Interviewer: The target is a SnoaL-like domain-containing protein from Saccharibacillus.

Target sequence: MEKHDHIPAAERKKNMTESRFETAEELAQRQLDCYNAHDLEGFLDVYAEDAKLYVLPGGTLIAEGREQMRERYRTRFELDKVQAKLVNRMVLGSRVIDHEHVTRAGSDAVTQAAAIYDTHSGRITAAWFVSE

Starting minibinder: DDFFSDDDYAGLSPETRKKVRAAKKEFKPALYKRLAELKENKGYSDEQIKEIKNFFKKLFNRAAKKGNVTGLTSLVEDYPNLQ

In silico complex, binder last:
Amino acid sequence: MEKHDHIPAAERKKNMTESRFETAEELAQRQLDCYNAHDLEGFLDVYAEDAKLYVLPGGTLIAEGREQMRERYRTRFELDKVQAKLVNRMVLGSRVIDHEHVTRAGSDAVTQAAAIYDTHSGRITAAWFVSE
Amino acid sequence: DDFFSDDDYAGLSPETRKKVRAAKKEFKPALYKRLAELKENKGYSDEQIKEIKNFFKKLFNRAAKKGNVTGLTSLVEDYPNLQ
């Protein structure tokens, strides 16, 4: 199945108002597409304004809210020029677990990572990351 | 050193400039410490270190001109976090 085309954030908001909330799988895919396009504001739009991001093990909070996320992902998109290849996805109702291979400019290394996304009312409200 | 020049903050209120200067005192040592770790412990080249330094210098100065430098020290300390 072909990847979903990138849809601008304004158009997505209009569609949500007229029809339904995006599912956890749709949100996970849209944030991945924005991530790979380095579309910072589109990426942030997938997340709730007060979304919380954590790392595992330990559960350390690494970003709270879109403003803290903005500079973190600006760094990842502009400096590291990251790309993430989806290896496997588990959909558990309103939760998604993605296994990804992440690369960055200037390195041949591939980092294996997993992300757990919780969703509510058409937004990602929390995420937990683990990497090798 | 034009890396963190106070001239970049001239358009801010005195109160905001005080907050930005305090944040700079925390951010600059954190950045240089992280760069040293990347070079010495992670094998980053001098070219990579120069690129990272210039990026974070620009990022801090841009945020400082807007008067909001919240969370930038933590961002640098965790670079390059994998998430």

Designer: All structures and effects described here are computed, not measured.

Interviewer: Is predicted binding worse or better with N81S+L82P, in the binder's tail?

Designer: Better, and this becomes the baseline. S81 keeps the backbone hydrogen bond to target R76, adds another to R104 and hydrogen-bonds to R72. P82, like the leucine, only grazes the target. A small polar residue may fit well among these arginines, and proline may stiffen the tail, but their effects can't be separated.

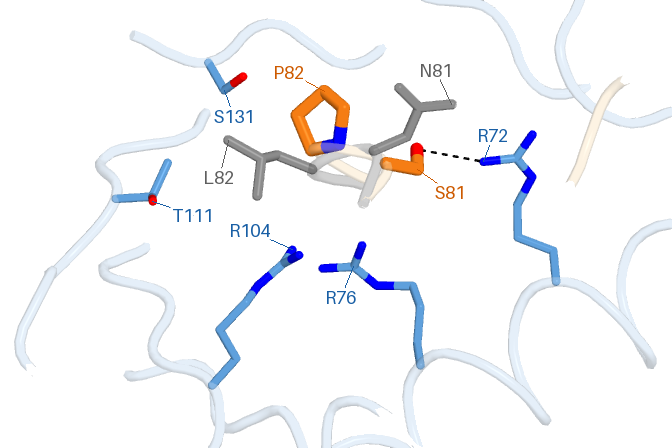
N81S+L82P near target R72, R76 and R104, with old side chains gray, new ones orange and target residues blue. Dashes in these pictures mark polar contacts in a single prediction; the description keeps to bonds found in a majority of the models.

Interviewer: Is L59E+Q83M a predicted improvement over the baseline?

Designer: No, it's a big step backward, with a different pose. L59, in the binder's second helix, lies against target E71; E59 instead forms a salt bridge with R72. M83, the last residue, extends its packing from target F129 to V130 and S131. An acid beside E71 may be unwelcome.

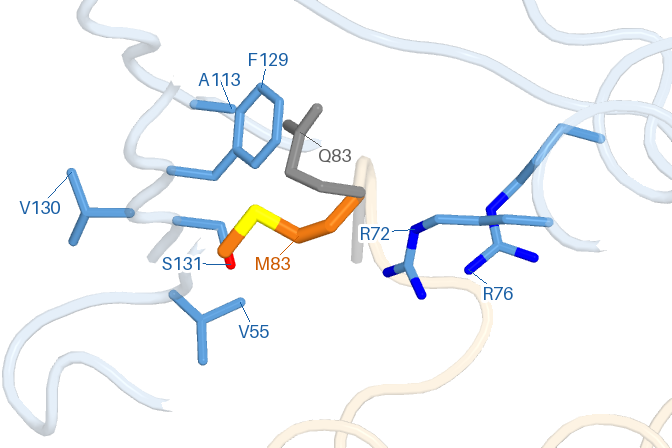
Q83M with target F129, V130 and S131.

Interviewer: With Q83H alone, does the modelled binder hold on as well as before?

Designer: Yes, about as well, so the baseline stays. Histidine spreads over target V55, F129, V130 and S131, but the backbone bond to R72 goes, as does binder D78's salt bridge with it. Gains and losses may cancel.

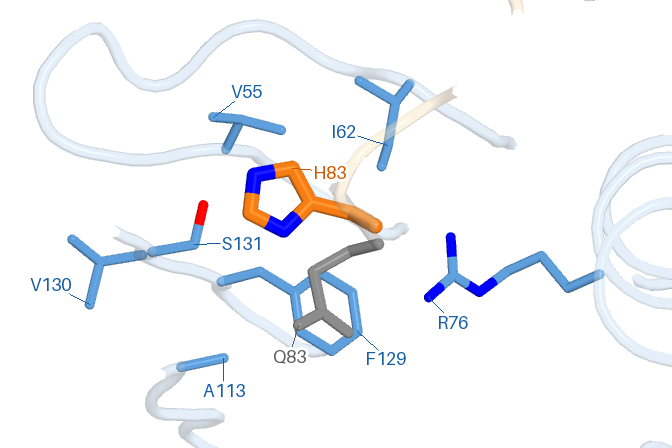
Q83H with target V55, F129, V130 and S131.

Interviewer: Is binding expected to be worse or better with F56A+Q83D?

Designer: Far worse, with no reliable placement on the target. In the baseline, F56 in the second helix rests on target T75, and Q83 on F129. Removing a large ring or putting a charge by F129 could each be responsible.

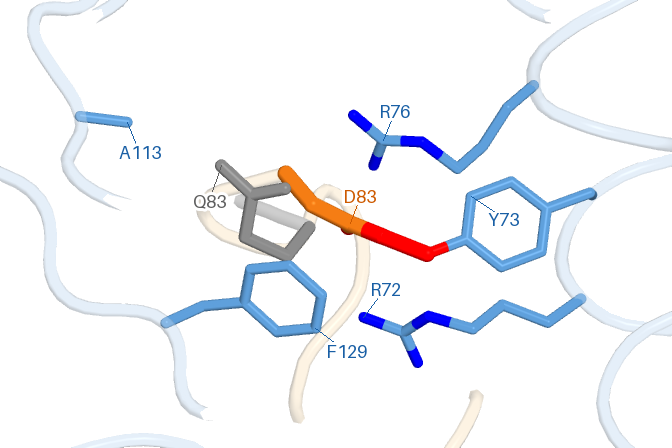
Q83D with target R72, R76 and F129.

Interviewer: Does L75I+Y79V improve on the baseline in the prediction?

Designer: No, it falls far behind. L75, in the binder's third helix, lies against target E71 and R72, while Y79, just beyond, covers T75, L79 and D80 and hydrogen-bonds to D80. The variant sits elsewhere, with I75 on target L56 and I116, and V79 on R95. Valine lacks tyrosine's reach and hydroxyl, which may help unseat it.

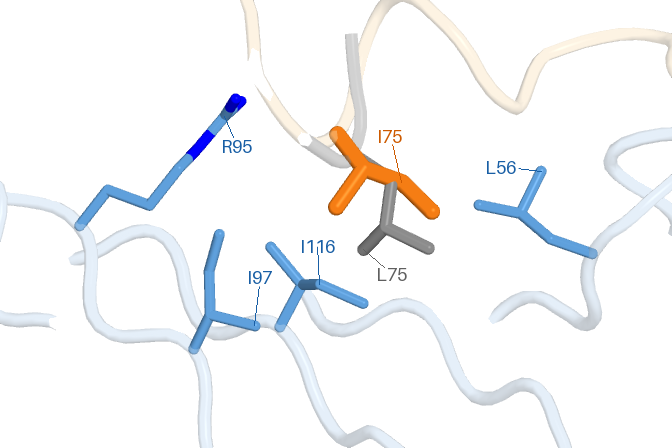
L75I with target L56 and I116, the old binder overlaid on the new pose.

Interviewer: Is F55W+Y79L predicted to hold on as well?

Designer: No, much less well. Binder F55, in the second helix, leaves target R74, T75, E78 and L79, and the tryptophan lands around M90 and I97. The new leucine meets target I116. Extra bulk or the missing tyrosine could explain the move.

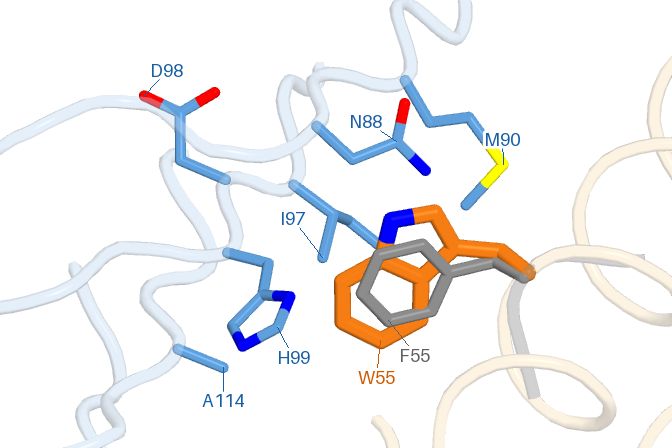
F55W with target N88, M90, I97 and H99, the old binder overlaid on the new pose.

Interviewer: Is computed binding worse or better with F55P+N68L?

Designer: Far worse. P55 makes no lasting contact, and proline tends to break helices. L68, in the loop before the third helix, packs against target E67 and Q68, but the pose shifts and binder L72 and L75 lose target E71.

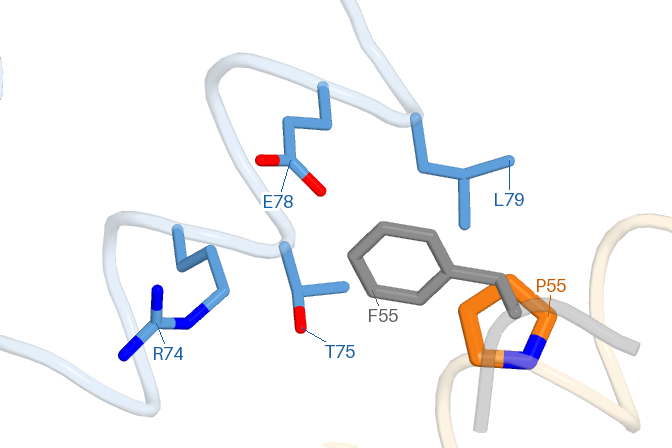
F55P with target R74, T75, E78 and L79.

Interviewer: Is F55H+K57I a predicted improvement?

Designer: Yes, and both mutations carry forward. H55 still packs against target R74, T75 and L79, gives up E78 and adds a hydrogen bond to T75. A polar ring plausibly suits that threonine's hydroxyl. Position 57, in the same helix, has no stable target contact either way, though it could contribute indirectly.

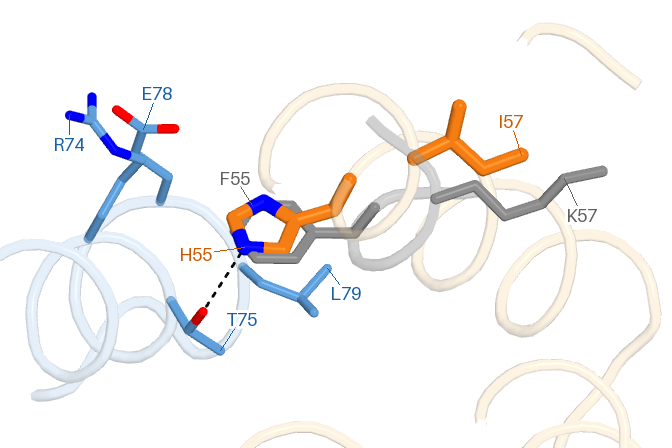
F55H+K57I with target R74, T75, E78 and L79.

Interviewer: Does I52R+N68H still hold on as well in the model?

Designer: No, it does far worse and finds no dependable pose. I52, in the second helix, had packed against target L79, whereas N68 only brushed E67. I suspect the charge replacing a hydrophobic contact, but it isn't tested alone.

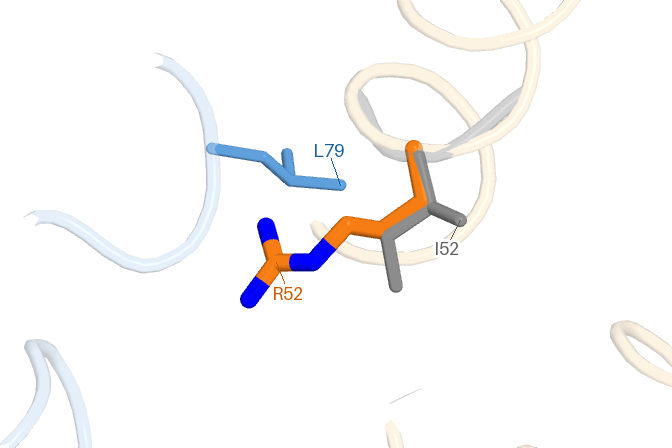
I52R with target L79, the variant overlaid on the earlier pose.

Interviewer: Is predicted binding worse or better with S81E+Q83D?

Designer: Worse, despite new salt bridges from E81 to target R72 and from D83 to R76 and R104. The tail loses its backbone bonds to R76 and its contact with F129. Matching charges apparently doesn't make up for that fit.

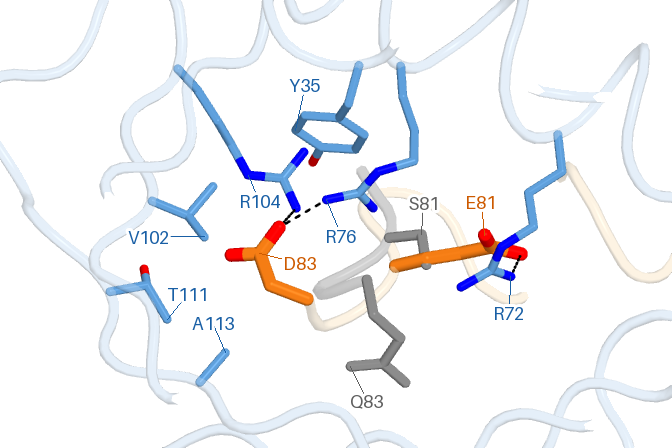
S81E+Q83D with target R72, R76 and R104.

Interviewer: Is H55Y+R62K expected to beat the baseline?

Designer: No, it's a large step backward. Y55 hydrogen-bonds to target E78 instead of T75. R62, further along the helix, had packed against target R74 despite their like charges; K62 has no consistent contact. Binder L59 and L72 also lose target E71, suggesting a wider loosening.

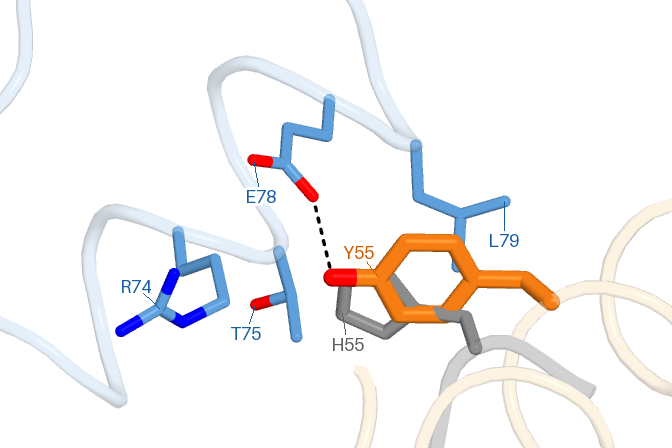
H55Y with target R74, T75, E78 and L79.

Interviewer: Does the modelled N68E+L75M variant hold on as well?

Designer: No, less well. E68 brings a negative charge close to target E67. M75 only skims target R72 and T75, where leucine sat firmly on E71 and R72. Repulsion and looser packing are both plausible causes.

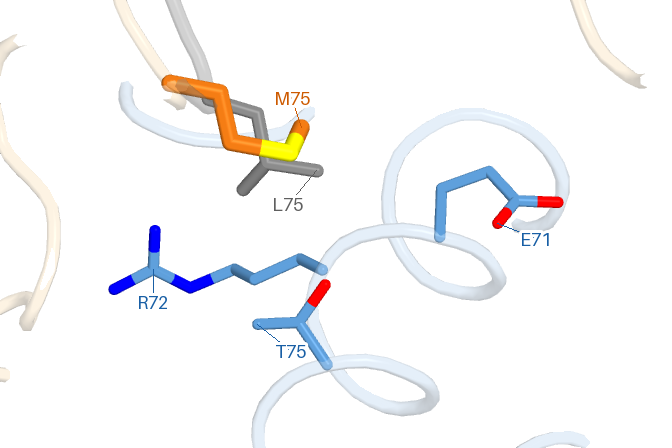
L75M with target E71, R72 and T75.

Interviewer: Is computed binding worse or better with Q48R+L59M?

Designer: Better, giving a new baseline. Q48, in the second helix, had no regular partner. R48 packs against target L79, hydrogen-bonds to its backbone and forms a salt bridge with D80, while binder E51 loses L79. M59 keeps leucine's contact with target E71. The long, positive arginine looks like the main gain, though the pair isn't split.

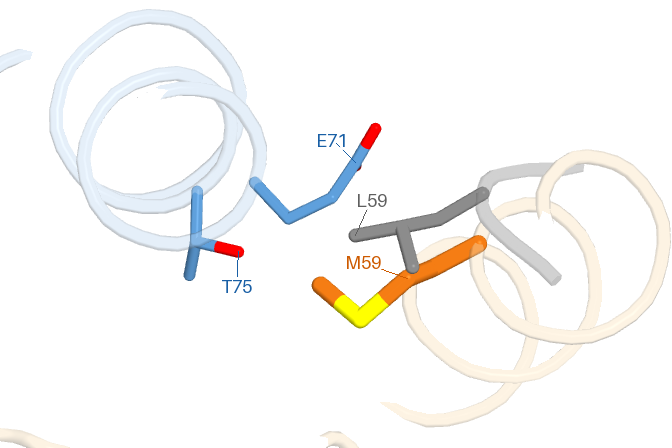
L59M with target E71 and T75.

Interviewer: Is Y79M+S81P a predicted improvement?

Designer: No, a major setback. M79 retains only target L79, losing T75 and the hydrogen bond to D80. P81, with neither a hydroxyl nor a backbone NH, loses serine's bonds to the target arginines. Binder R48's salt bridge goes too.

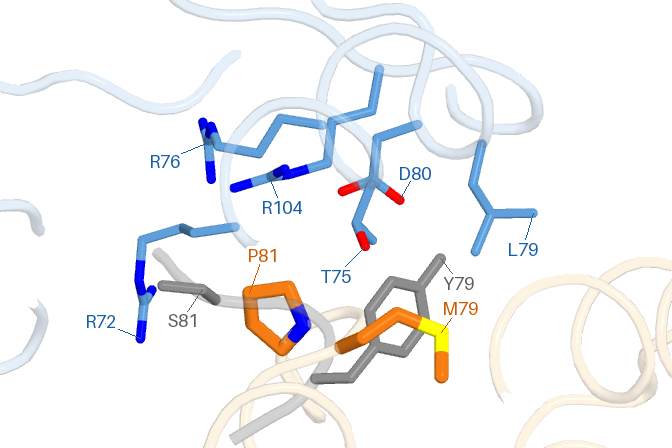
Y79M+S81P with target R72, T75, R76, L79, D80 and R104.

Interviewer: With L75Y, is the binder predicted to hold on as well?

Designer: No, less well. Tyrosine keeps target R72 but trades E71 for T75, and a new salt bridge from binder K66 to target E67 doesn't rescue it. This lone mutation suggests leucine's shape fits better.

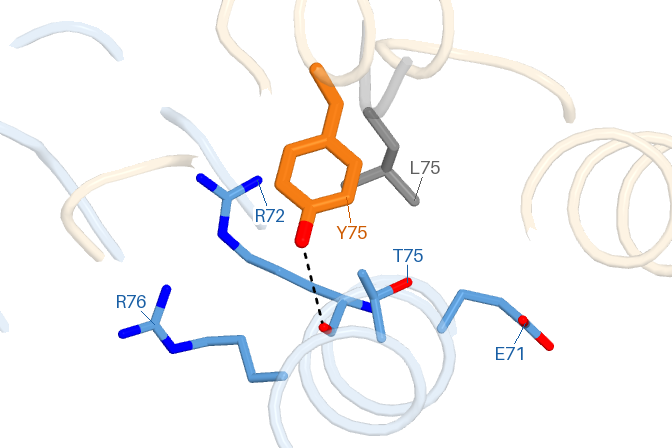
L75Y with target E71, R72 and T75.

Interviewer: Is binding expected to be worse or better with L75I+P80D?

Designer: Worse. I75 keeps target E71 and R72, and the binder's new D80 forms a salt bridge with R104, which proline hardly reached. But neighbouring S81 loses its bonds to target R72, R76 and R104. Proline may have been holding the tail in shape.

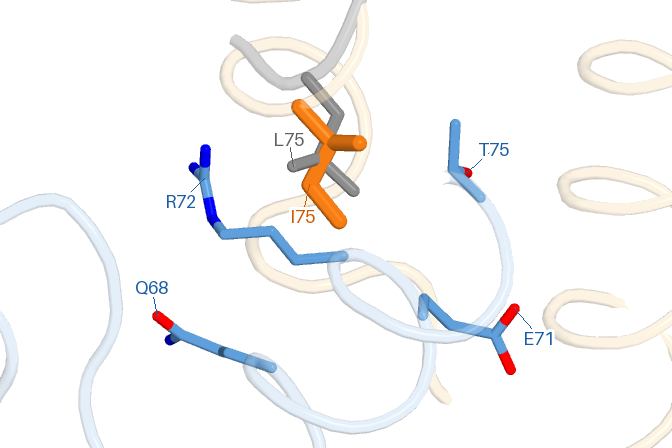
L75I with target Q68, E71, R72 and T75.

Interviewer: Does Q83V improve on the baseline in the prediction?

Designer: Yes, and it becomes the baseline. Valine stays on target F129, although the backbone bond to R76 disappears. A compact hydrophobic side chain may suit that ring, but no added contact explains the gain.

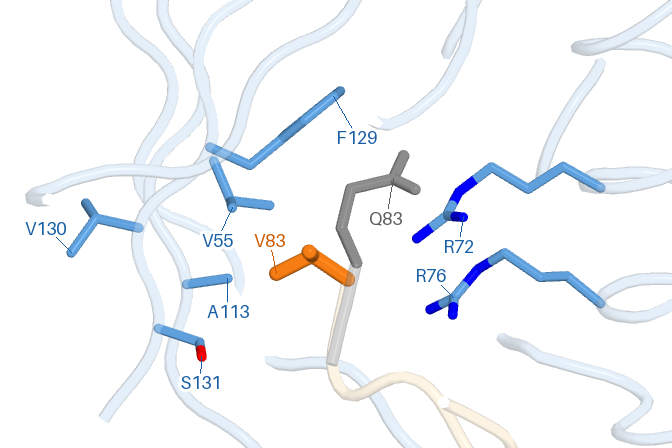
Q83V with target V55, R76 and F129.

Interviewer: Does V83E hold on as well in the model?

Designer: No, less well, so valine stays. Glutamate restores the backbone bond to target R76 but leaves F129, suggesting that the nonpolar contact matters more.

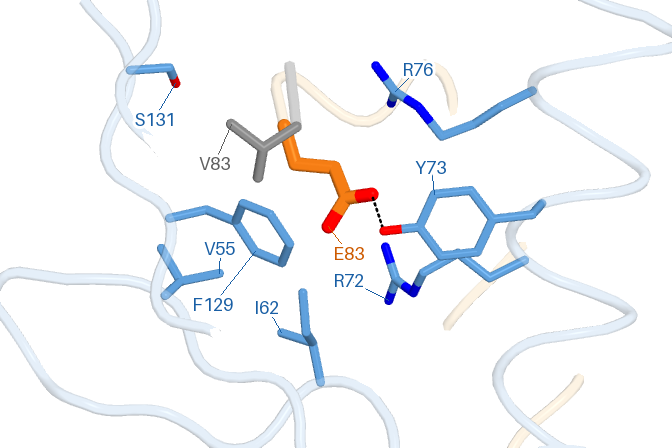
V83E with target R72, R76 and F129.

Interviewer: Which design comes out best?

Designer: The one carrying Q48R+F55H+K57I+L59M+N81S+L82P+Q83V. It has a confident modelled interface and is predicted to bind far better than the start.

Its sequence: DDFFSDDDYAGLSPETRKKVRAAKKEFKPALYKRLAELKENKGYSDERIKEIKNHFIKMFNRAAKKGNVTGLTSLVEDYPSPV

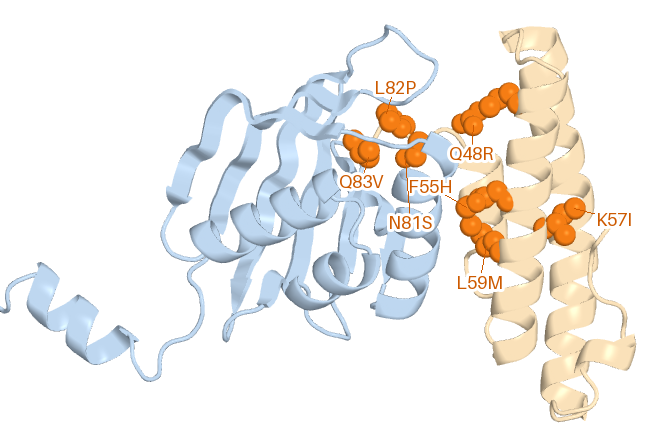
The whole final complex, with the target pale blue, the binder pale orange and side chains that differ from the start as orange spheres.

Interviewer: What does this target want from a binder?

Designer: The predictions favor close packing along the target helix from E71 to D80, with well-placed polar bonds. On the binder, that means a long positive side chain at 48 for target D80, a hydrophobic one at 52 for L79, and histidine at 55 for T75. Binder M59, L72 and L75 cover target E71, while R62 and K66 pair with target E71 and E67. Binder Y79 supplies both a ring and a hydrogen bond; every variant replacing it does far worse, though always with a second mutation.

In the tail, the predictions favor keeping P80, a small polar residue at 81 among the target's arginines, and a compact hydrophobic one at 83 against target F129. They disfavor acids in that tail even when salt bridges form, replacing L75, and proline or larger rings at 55. Much of this rests on paired mutations, so the single changes at 75 and 83 give the clearest guidance.